Antibody side chains at the surface of a Mycena Y3-like protein

The surface this antibody covers is largely helical. One stretch presents tyrosines next to acidic side chains, another mixes small, polar and aromatic residues, and a short piece of strand adds a leucine and an aspartate. It belongs to our target, a glycan binding protein Y3-like domain-containing protein from Mycena.

Target sequence: MFQNLISLLTVAVLATMANAEGCYNGGNTNASPCYYQFSEDFCSDVVYGTRSECHVLDSKTRCDFSVTGPSGNPAYSDCVYAMAQLNYFCSETGGLKTVNGYQYKLDPNDGGSC

Starting antibody Fv: VH: QVQLQESGPGLVKPSETLSLTCTVSGFSVDGRYWHWVRQAPGKGLEWLGVIQYGIPPIYNTPFTSRLTISVDTSKNQFSLKLSSVTAADTAVYYCARFDGRSGMHWGQGTLVTVSS VL: EIVLTQSPDFQSVTPKEKVTITCRASQSVTKYLHWYQQKPDQSPKLLIKHASESVSGIPSRFSGSGSGTDFTLTINSLEAEDAATYYCQQQYNIFTTFGQGTKLEIK

Predicted complex (target, then binder):
């Protein structure tokens, strides 16, 4: 039964992380162009807690970025890391990733306007 | 201001491993995208691959079996190793940083000659 | 892979003439196409970013146009110092590619 308890604790830990991060469903809009073109720009701005940006990729696609979290400055390197992980694991859809108390969003959406 | 400087041996023997290091100053190597590009004498620019700290590198298809790109954050450097070289690998090798706002920022380049 | 094809490969030009270089992409890169100038024994120098955006320190005689698959670099009133090889580059995605180059020489 110790193996089952370890499996349950492992699932609980992973489930907690999954609630704070994960790929979007549906996966119909490639996130990689959004990531490559705009993620460094998004991460370079000074932020206090929660911020969102929208960027037009082309006539059919916009890229929505956000960081959500407590007052303070999200670290630039954490933002870059979070966006890189979202592109690597969630390249078909975008998603959410939490790093050091801040939740990052990479979100390609239909519609070529903000 | 960000500066990129390639370093490594200028001469490599056939079948050996070409090894280069790009030293980054003015910016942390754990941000942005770090590229290797080469140019054979009299030829065009050829993209080799890219690395971003925290994820596996991505290589141009012809090089996937021979190329390794890595980052050393303690020295603020990123590196290239190209195994089993031939005379066809003689080129000027550039390291570069991509930034979506300002595009590609290039090092000065270093010539590597593959010759007995 | 996105293939970029430049035209012409080579052009011999008289000073003060207008020069046009084209780049065609095998699939849309939207506006994420850049132009570089490279002189012998030098790194490529960025001339135009995002198809048509000016770059600080670049003479105004250089301009770019296009979107999608068809792009043009224009040099209005060529100067002798503009003799160089010119490259287009797409950075729409992380698998960046370069055109084969256009060499300009002065008559």
């Amino acid at each position: 039964m110790f193996q089952n308890l370890i499996s349950l604790l492992t699932v609980a830990v992973l489930a907690t992380m999954a609630n704070a991060e994960g790929c979007y469903n549906g996966g119909n809009t490639n996130a990689s162009p959004c990531y490559y073109q705009f993620s460094e720009d998004f991460c370079s701005d000074v932020v206090y807690g929660t911020r969102s940006e929208c960027h037009v990729l082309d006539s059919k696609t916009r890229c929505d970025f956000s960081v959500t979290g407590p007052s303070g400055n999200p670290a630039y390197s954490d933002c870059v890391y979070a966006m890189a992980q979202l592109n690597y694991f969630c390249s078909e859809t975008g998603g959410l990733k939490t790093v050091n108390g801040y939740q990052y969003k990479l979100d390609p959406n239909d519609g070529g306007s903000c | 201001q960000v500066q990129l400087q390639e370093s490594g041996p200028g001469l490599v023997k056939p079948s050996e491993t070409l090894s280069l290091t790009c030293t980054v100053s003015g910016f942390s190597v754990d941000g942005r995208y770090w590229h290797w590009v080469r140019q054979a004498p009299g030829k065009g620019l050829e993209w080799l691959g890219v690395i971003q700290y925290g994820i596996p590198p991505i290589y141009n298809t012809p090089f996937t079996s021979r190329l390794t790109i890595s980052v050393d954050t303690s020295k603020n450097q990123f590196s290239l190793k190209l195994s089993s070289v031939t005379a066809a690998d003689t080129a000027v090798y550039y390291c570069a940083r991509f930034d979506g706002r300002s595009g590609m920022h290039w090092g000065q380049g270093t010539l590597v000659t593959v010759s007995s | 892979e996105i293939v970029l094809t430049q035209s012409p490969d080579f052009q011999s030009v008289t000073p003060k003439e207008k020069v046009t270089i084209t780049c065609r992409a095998s699939q849309s890169v939207t506006k994420y196409l850049h132009w570089y100038q490279q002189k012998p024994d030098q790194s490529p120098k960025l001339l135009i970013k995002h198809a048509s955006e000016s770059v600080s320190g670049i003479p105004s005689r250089f301009s770019g146009s296009g979107s999608g698959t068809d792009f043009t670099l224009t040099i209005n009133s060529l100067e002798a110092e503009d003799a160089a090889t010119y490259y287009c580059q797409q950075q729409y995605n992380i698998f960046t590619t370069f055109g084969q180059g256009t060499k300009l020489e002065i008559k």

All structures and outcomes here come from computation, and none has been measured in an experiment. Antibody residues carry the label VH or VL, and unlabelled residues belong to the target. Numbering runs sequentially along each chain and follows no antibody scheme.

In the starting model, VH Tyr33, VH Phe98, VL Gln91 and VL Ile94 gather around Tyr36 of the target. VH Arg32 and VH Arg101 form salt bridges with Glu40 and Asp41, respectively. CDR-H2 lies against Ala84, Gln85 and Tyr88, while CDR-L1 reaches Leu57 on the strand. Each trial makes an edit to the best design so far, the incumbent, and is judged against it.

Trial 1 is VH Tyr33Phe in CDR-H1, and the modelled interface improves greatly. The tyrosine makes hydrogen bonds to Tyr35 and Ser39 and rests against Tyr35, Tyr36 and Glu40. Phenylalanine keeps only the packing with the two target tyrosines, and elsewhere VL Tyr92 gains a hydrogen bond to Asn30. A buried hydroxyl must give up its water, so one possible reading is that its hydrogen bonds here do not repay that cost. This variant becomes the incumbent.

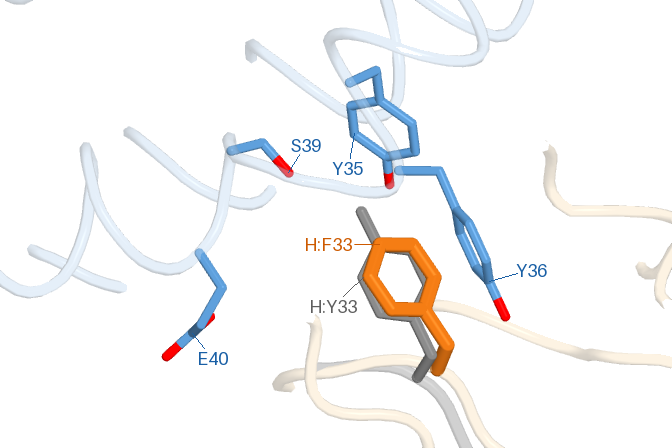
VH Tyr33Phe, with the old side chain in gray, the new one in orange, and target Tyr35, Tyr36, Ser39 and Glu40 in blue. Each close-up shows one of several predicted models, with close polar atoms joined by dashes; a bond that most other predictions lack is treated as absent in the text.

In trial 2, VL Tyr92Asn in CDR-L3, computed binding goes down sharply. The tyrosine lies against Pro33 and hydrogen-bonds to Asn30. With asparagine the complex cannot be modelled reliably, so there are no new contacts to read. Aromatic rings often sit well on proline, and a short amide probably cannot supply the same surface. The incumbent stays.

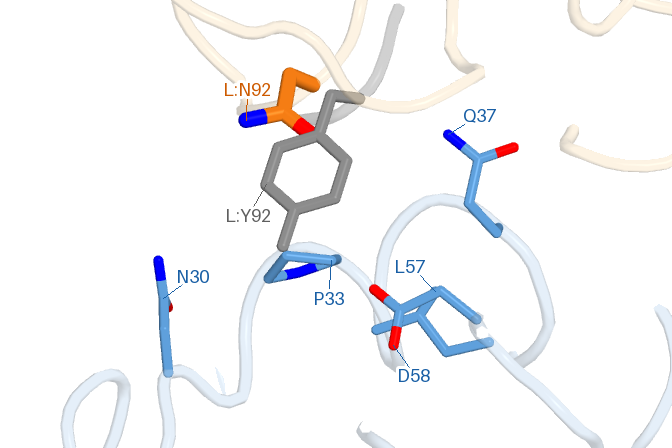
VL Tyr92Asn, shown with target Asn30, Pro33, Gln37, Leu57 and Asp58.

Trial 3, VH Ile55Val in CDR-H2, comes out ahead in the prediction. Isoleucine contacts Ala84 and Tyr88, and valine keeps both while adding Gln85. Both side chains are hydrophobic and branched at the beta carbon, but valine is one carbon smaller, which may let the loop settle more closely against the helix. The edit is carried forward alongside VH Phe33.

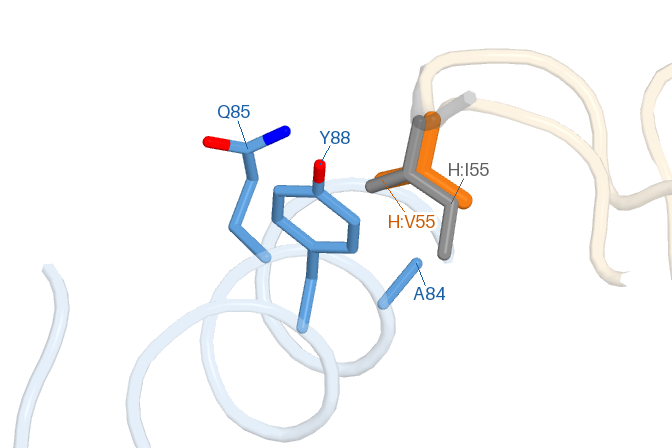
VH Ile55Val beside target Ala84, Gln85 and Tyr88.

Trial 4 introduces VL Asn93Gly in CDR-L3, which is predicted to diminish binding. The asparagine only grazes Ser32 and Tyr36, and glycine retains just a faint contact with Tyr36. Next door, VL Tyr92 loses its hydrogen bond to Asn30. With so little direct contact at stake, the cost may lie in the extra freedom that glycine gives the loop. The edit is dropped.

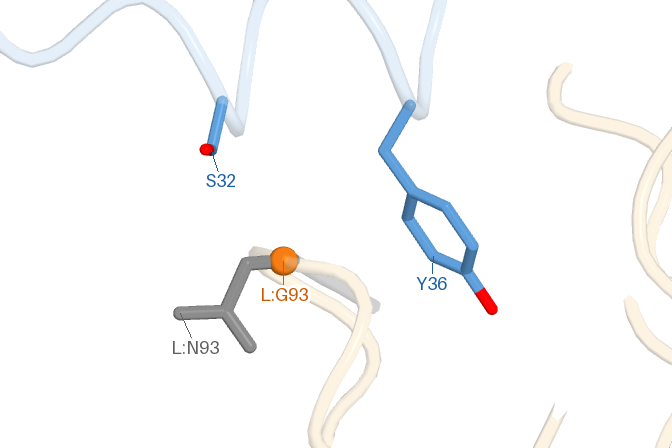
VL Asn93Gly with target Ser32 and Tyr36.

With VH Phe33Thr in trial 5, the modelled interface deteriorates. Phenylalanine spans Tyr35 and Tyr36, whereas threonine reaches only Tyr36. A small, partly polar side chain seems unable to cover this pair of aromatic rings, and the incumbent keeps its phenylalanine.

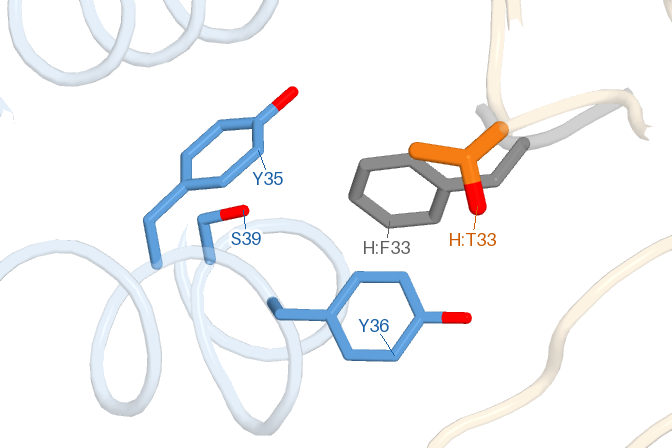
VH Phe33Thr near target Tyr35, Tyr36 and Ser39.

Trial 6, VH Arg101Lys in CDR-H3, is predicted to be tolerated, with essentially no change. Arginine both packs against Asp41 and pairs with its charge. Lysine preserves the salt bridge without the packing, and VH Val55 loses its contact with Gln85. The result suggests that a positive charge serves here in either shape, although no uncharged residue is tested for comparison. Since nothing is gained, arginine stays.

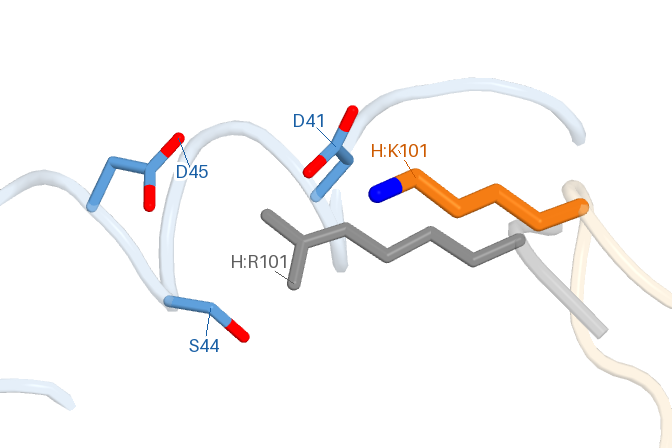
VH Arg101Lys with target Asp41, Ser44 and Asp45.

Trial 7 makes the edit VL Tyr92His and comes out far behind in the prediction. In the incumbent, the tyrosine lies on Pro33, hydrogen-bonds to Asn30 and also bonds to Gln37 through its backbone. Histidine retains only the Pro33 contact. A ring that touches the proline is apparently not enough, and the greater size and reach of tyrosine may help to seat the loop. The incumbent is unchanged.

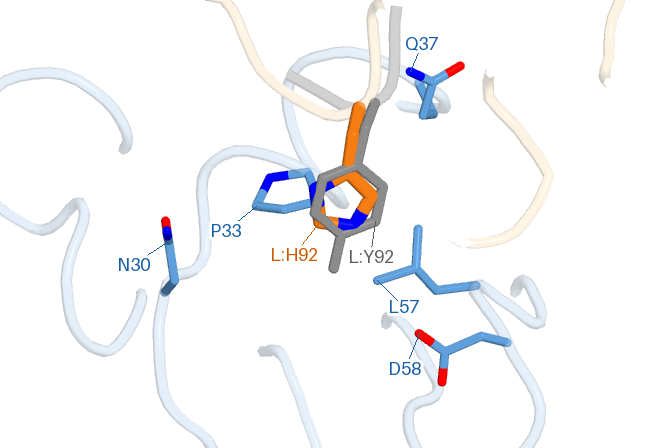
VL Tyr92His among target Asn30, Pro33, Gln37, Leu57 and Asp58.

In trial 8, VH Phe98Met in CDR-H3 is predicted to be severely damaging. Both side chains contact Tyr36, so the position itself looks little altered. However, VH His35 and VL Gln91 each hydrogen-bond to Tyr36 in the incumbent, and both bonds disappear. The rigid phenyl ring plausibly holds the target tyrosine where these partners can reach it, which flexible methionine may fail to do. Phenylalanine is retained.

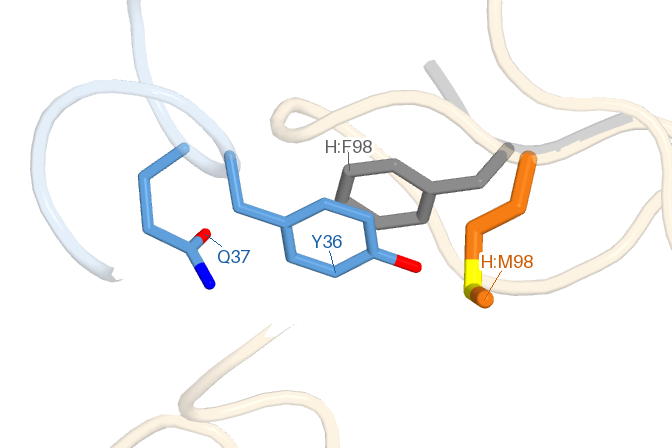
VH Phe98Met next to target Tyr36 and Gln37.

Trial 9 is VH Gly54Gln in CDR-H2, and computed binding goes down. The glycine backbone forms a hydrogen bond to Gln85, while glutamine loses that bond and merely brushes Ser77 and Tyr81. Also lost are the VH Val55 contact with Gln85 and the hydrogen bonds from VL Gln91 to Tyr36 and from VL Tyr92 to Asn30. Changes this widespread suggest that adding a side chain shifts how the Fv sits. Glycine remains.

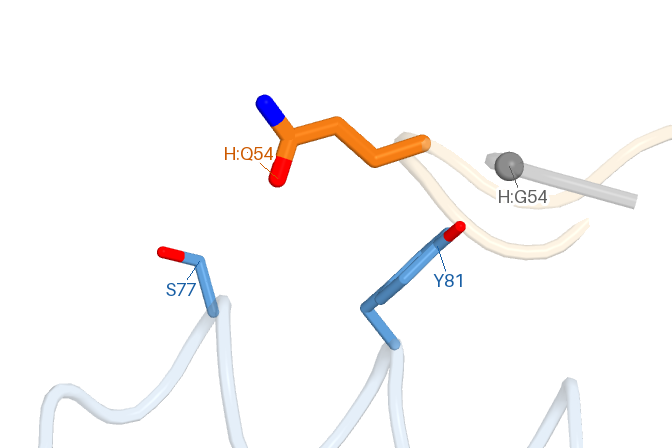
VH Gly54Gln with target Ser77 and Tyr81.

In trial 10, VL Asn93Ile, the modelled interface deteriorates markedly. Marginal contacts with Ser32 and Tyr36 give way to marginal ones with Pro33 and Tyr36. VH Val55 parts from Gln85, and VL Tyr92 loses its bond to Asn30. These contacts do not readily explain so large a drop. Since both glycine and isoleucine fall short, asparagine may support the shape of CDR-L3, and it stays in place.

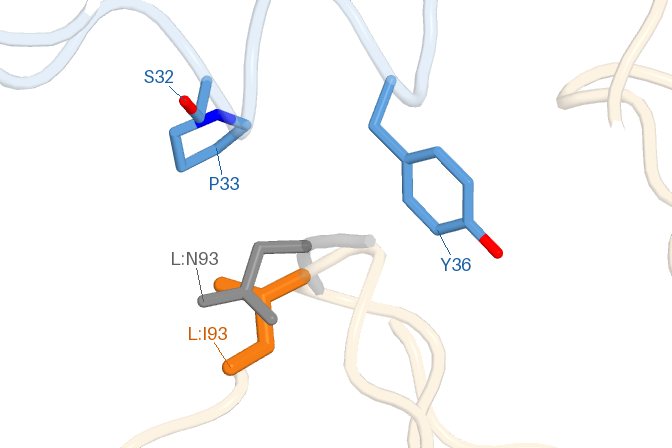
VL Asn93Ile near target Ser32, Pro33 and Tyr36.

Trial 11, VL Tyr92Arg, comes out behind in the prediction. Arginine keeps the Pro33 packing and the backbone bond to Gln37, and exchanges the Asn30 hydrogen bond for a salt bridge with Asp58. Elsewhere, the VH Arg32 backbone bonds to Glu40 and VL Asn93 settles on Ser32, while VH Val55 leaves Gln85. The new contacts may be why the penalty is smaller than with asparagine or histidine. Still, a salt bridge has to compete with water, and this one apparently cannot make up for the tyrosine ring. The edit is set aside.

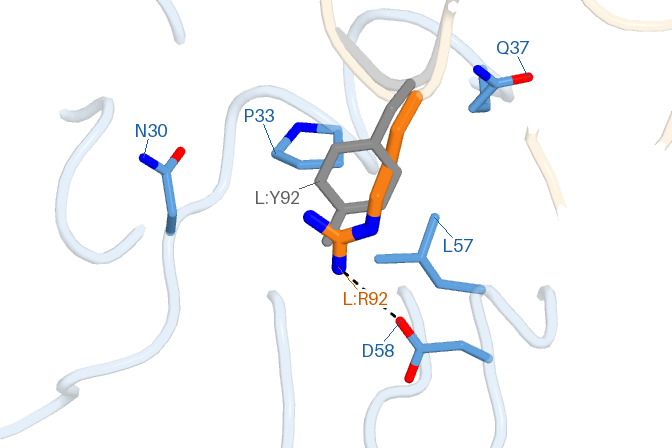
VL Tyr92Arg with target Asn30, Pro33, Gln37, Leu57 and Asp58.

With VL Thr30His in CDR-L1, trial 12 leaves computed binding about level. Threonine rests against Asp58, and histidine does the same while adding a hydrogen bond to it. Meanwhile the bond from VL Tyr92 to Asn30 is lost. The two changes may cancel, or neither may be worth much. The incumbent keeps threonine.

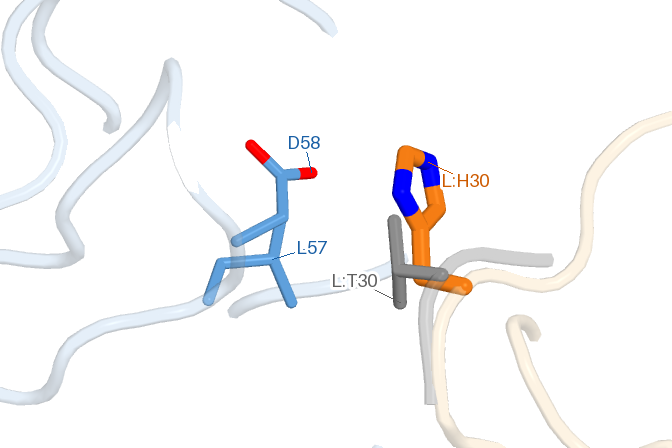
VL Thr30His beside target Leu57 and Asp58.

Trial 13 introduces VL Tyr32Leu in CDR-L1 and is predicted to diminish binding greatly. The tyrosine bridges helix and strand, packing against Gln37 and Leu57 and hydrogen-bonding to the Leu57 backbone. The leucine variant yields no trustworthy placement, so its contacts are unknown. Leucine is shorter and has neither a flat ring nor a hydroxyl, so it presumably cannot fill both roles. Tyrosine stays.

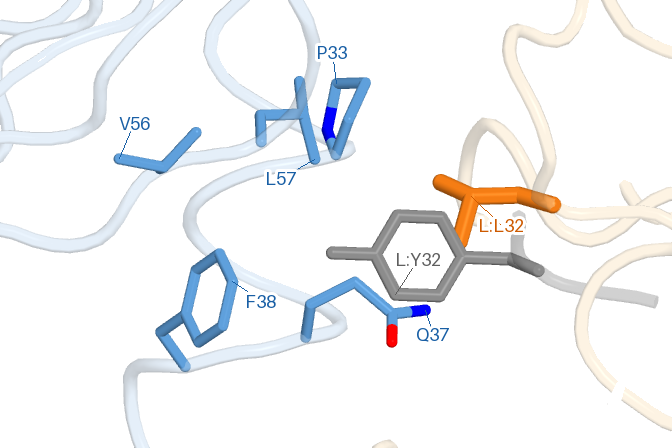
VL Tyr32Leu with target Pro33, Gln37, Phe38, Val56 and Leu57.

In trial 14, VH Phe33Met is predicted to be damaging. Methionine contacts Tyr35 and Tyr36 just as phenylalanine does, but the hydrogen bond from VH His35 to Tyr36 disappears. Taken with tyrosine and threonine at this position, the result suggests a preference for a side chain that is both aromatic and nonpolar. The edit is not kept.

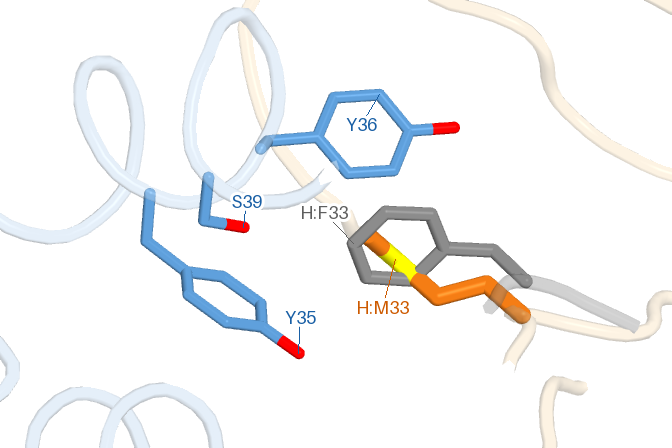
VH Phe33Met alongside target Tyr35, Tyr36 and Ser39.

Trial 15 is VH Pro56Leu in CDR-H2, and the modelled interface deteriorates. Proline sits against Tyr88, whereas leucine finds no lasting contact with the target. VH Gly54 and VH Val55 both lose hold of Gln85, and VL Tyr92 loses its bond to Asn30. New contacts with Glu40 from VH Arg32, VH Phe33 and VH Gln52 do not compensate. Proline restricts the backbone and probably keeps this loop shaped to the helix. It remains in the incumbent.

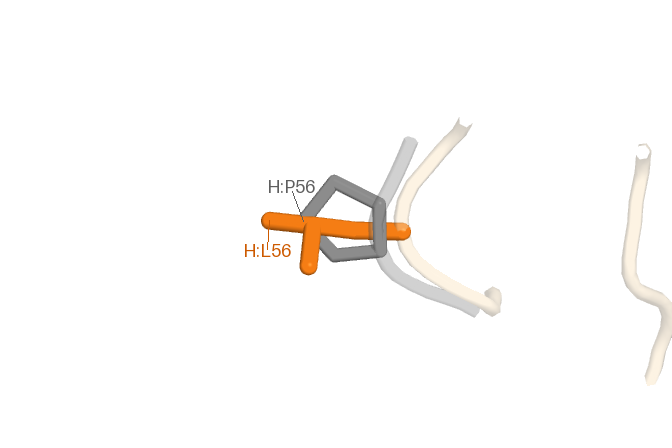
VH Pro56Leu, with the old binder laid onto the new pose and no target residue close enough to be drawn.

Trial 16, VL Ile94Gln in CDR-L3, is predicted to boost binding. Isoleucine contacts Tyr36 alone, while the longer glutamine lies against both Tyr35 and Tyr36. VL Asn93 gains packing with Ser32, although the hydrogen bonds from VH Gln52 to Tyr35 and from VL Tyr92 to Asn30 are lost. A flat amide can rest against aromatic rings, and broader coverage of the tyrosine pair may outweigh those bonds. This variant becomes the incumbent.

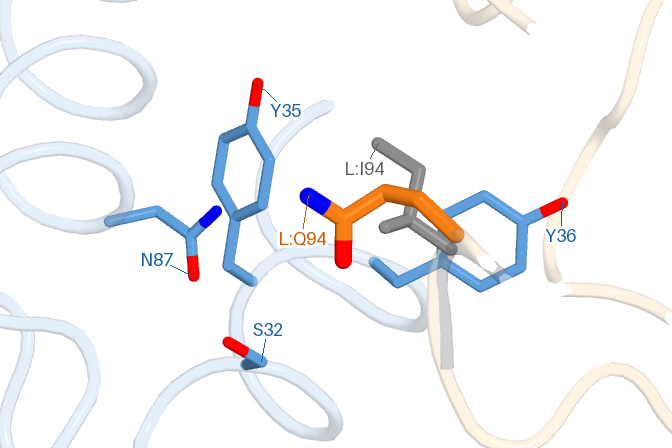
VL Ile94Gln with target Ser32, Tyr35, Tyr36 and Asn87.

The best design of the series combines VH Tyr33Phe/Ile55Val with VL Ile94Gln. It comes out far ahead of the start in the prediction, and its interface is modelled with confidence.

Final sequence: VH: QVQLQESGPGLVKPSETLSLTCTVSGFSVDGRFWHWVRQAPGKGLEWLGVIQYGVPPIYNTPFTSRLTISVDTSKNQFSLKLSSVTAADTAVYYCARFDGRSGMHWGQGTLVTVSS VL: EIVLTQSPDFQSVTPKEKVTITCRASQSVTKYLHWYQQKPDQSPKLLIKHASESVSGIPSRFSGSGSGTDFTLTINSLEAEDAATYYCQQQYNQFTTFGQGTKLEIK

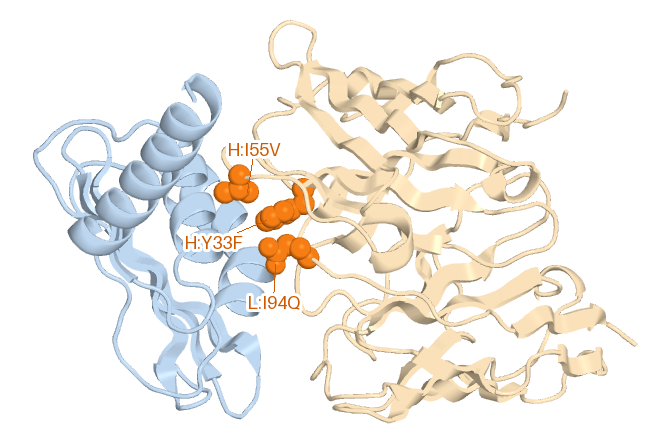
The whole final complex, with the target in pale blue, the binder in pale orange and the side chains that differ from the start as orange spheres.

What the predictions favor on this target is well-fitted packing around Tyr35 and Tyr36. That means phenylalanine at VH 33 and VH 98 and glutamine at VL 94, with VH His35 and VL Gln91 supplying hydrogen bonds to Tyr36. They also favor tyrosine at VL 92 against Pro33, and at VL 32 against Gln37 and Leu57. The helix bearing Ala84, Gln85 and Tyr88 is best met by a compact glycine, valine and proline at VH 54 to 56. Arginines at VH 32 and VH 101 face Glu40 and Asp41. Lysine is predicted to be tolerated at VH 101, as is histidine at VL 30.

The predictions argue against replacing these aromatic residues with smaller or more flexible ones, against a hydroxyl at VH 33, and against disturbing VH Gly54, VH Pro56 or VL Asn93, which may shape their loops. An added hydrogen bond or salt bridge does not by itself raise computed binding here, so judge each one together with the packing around it.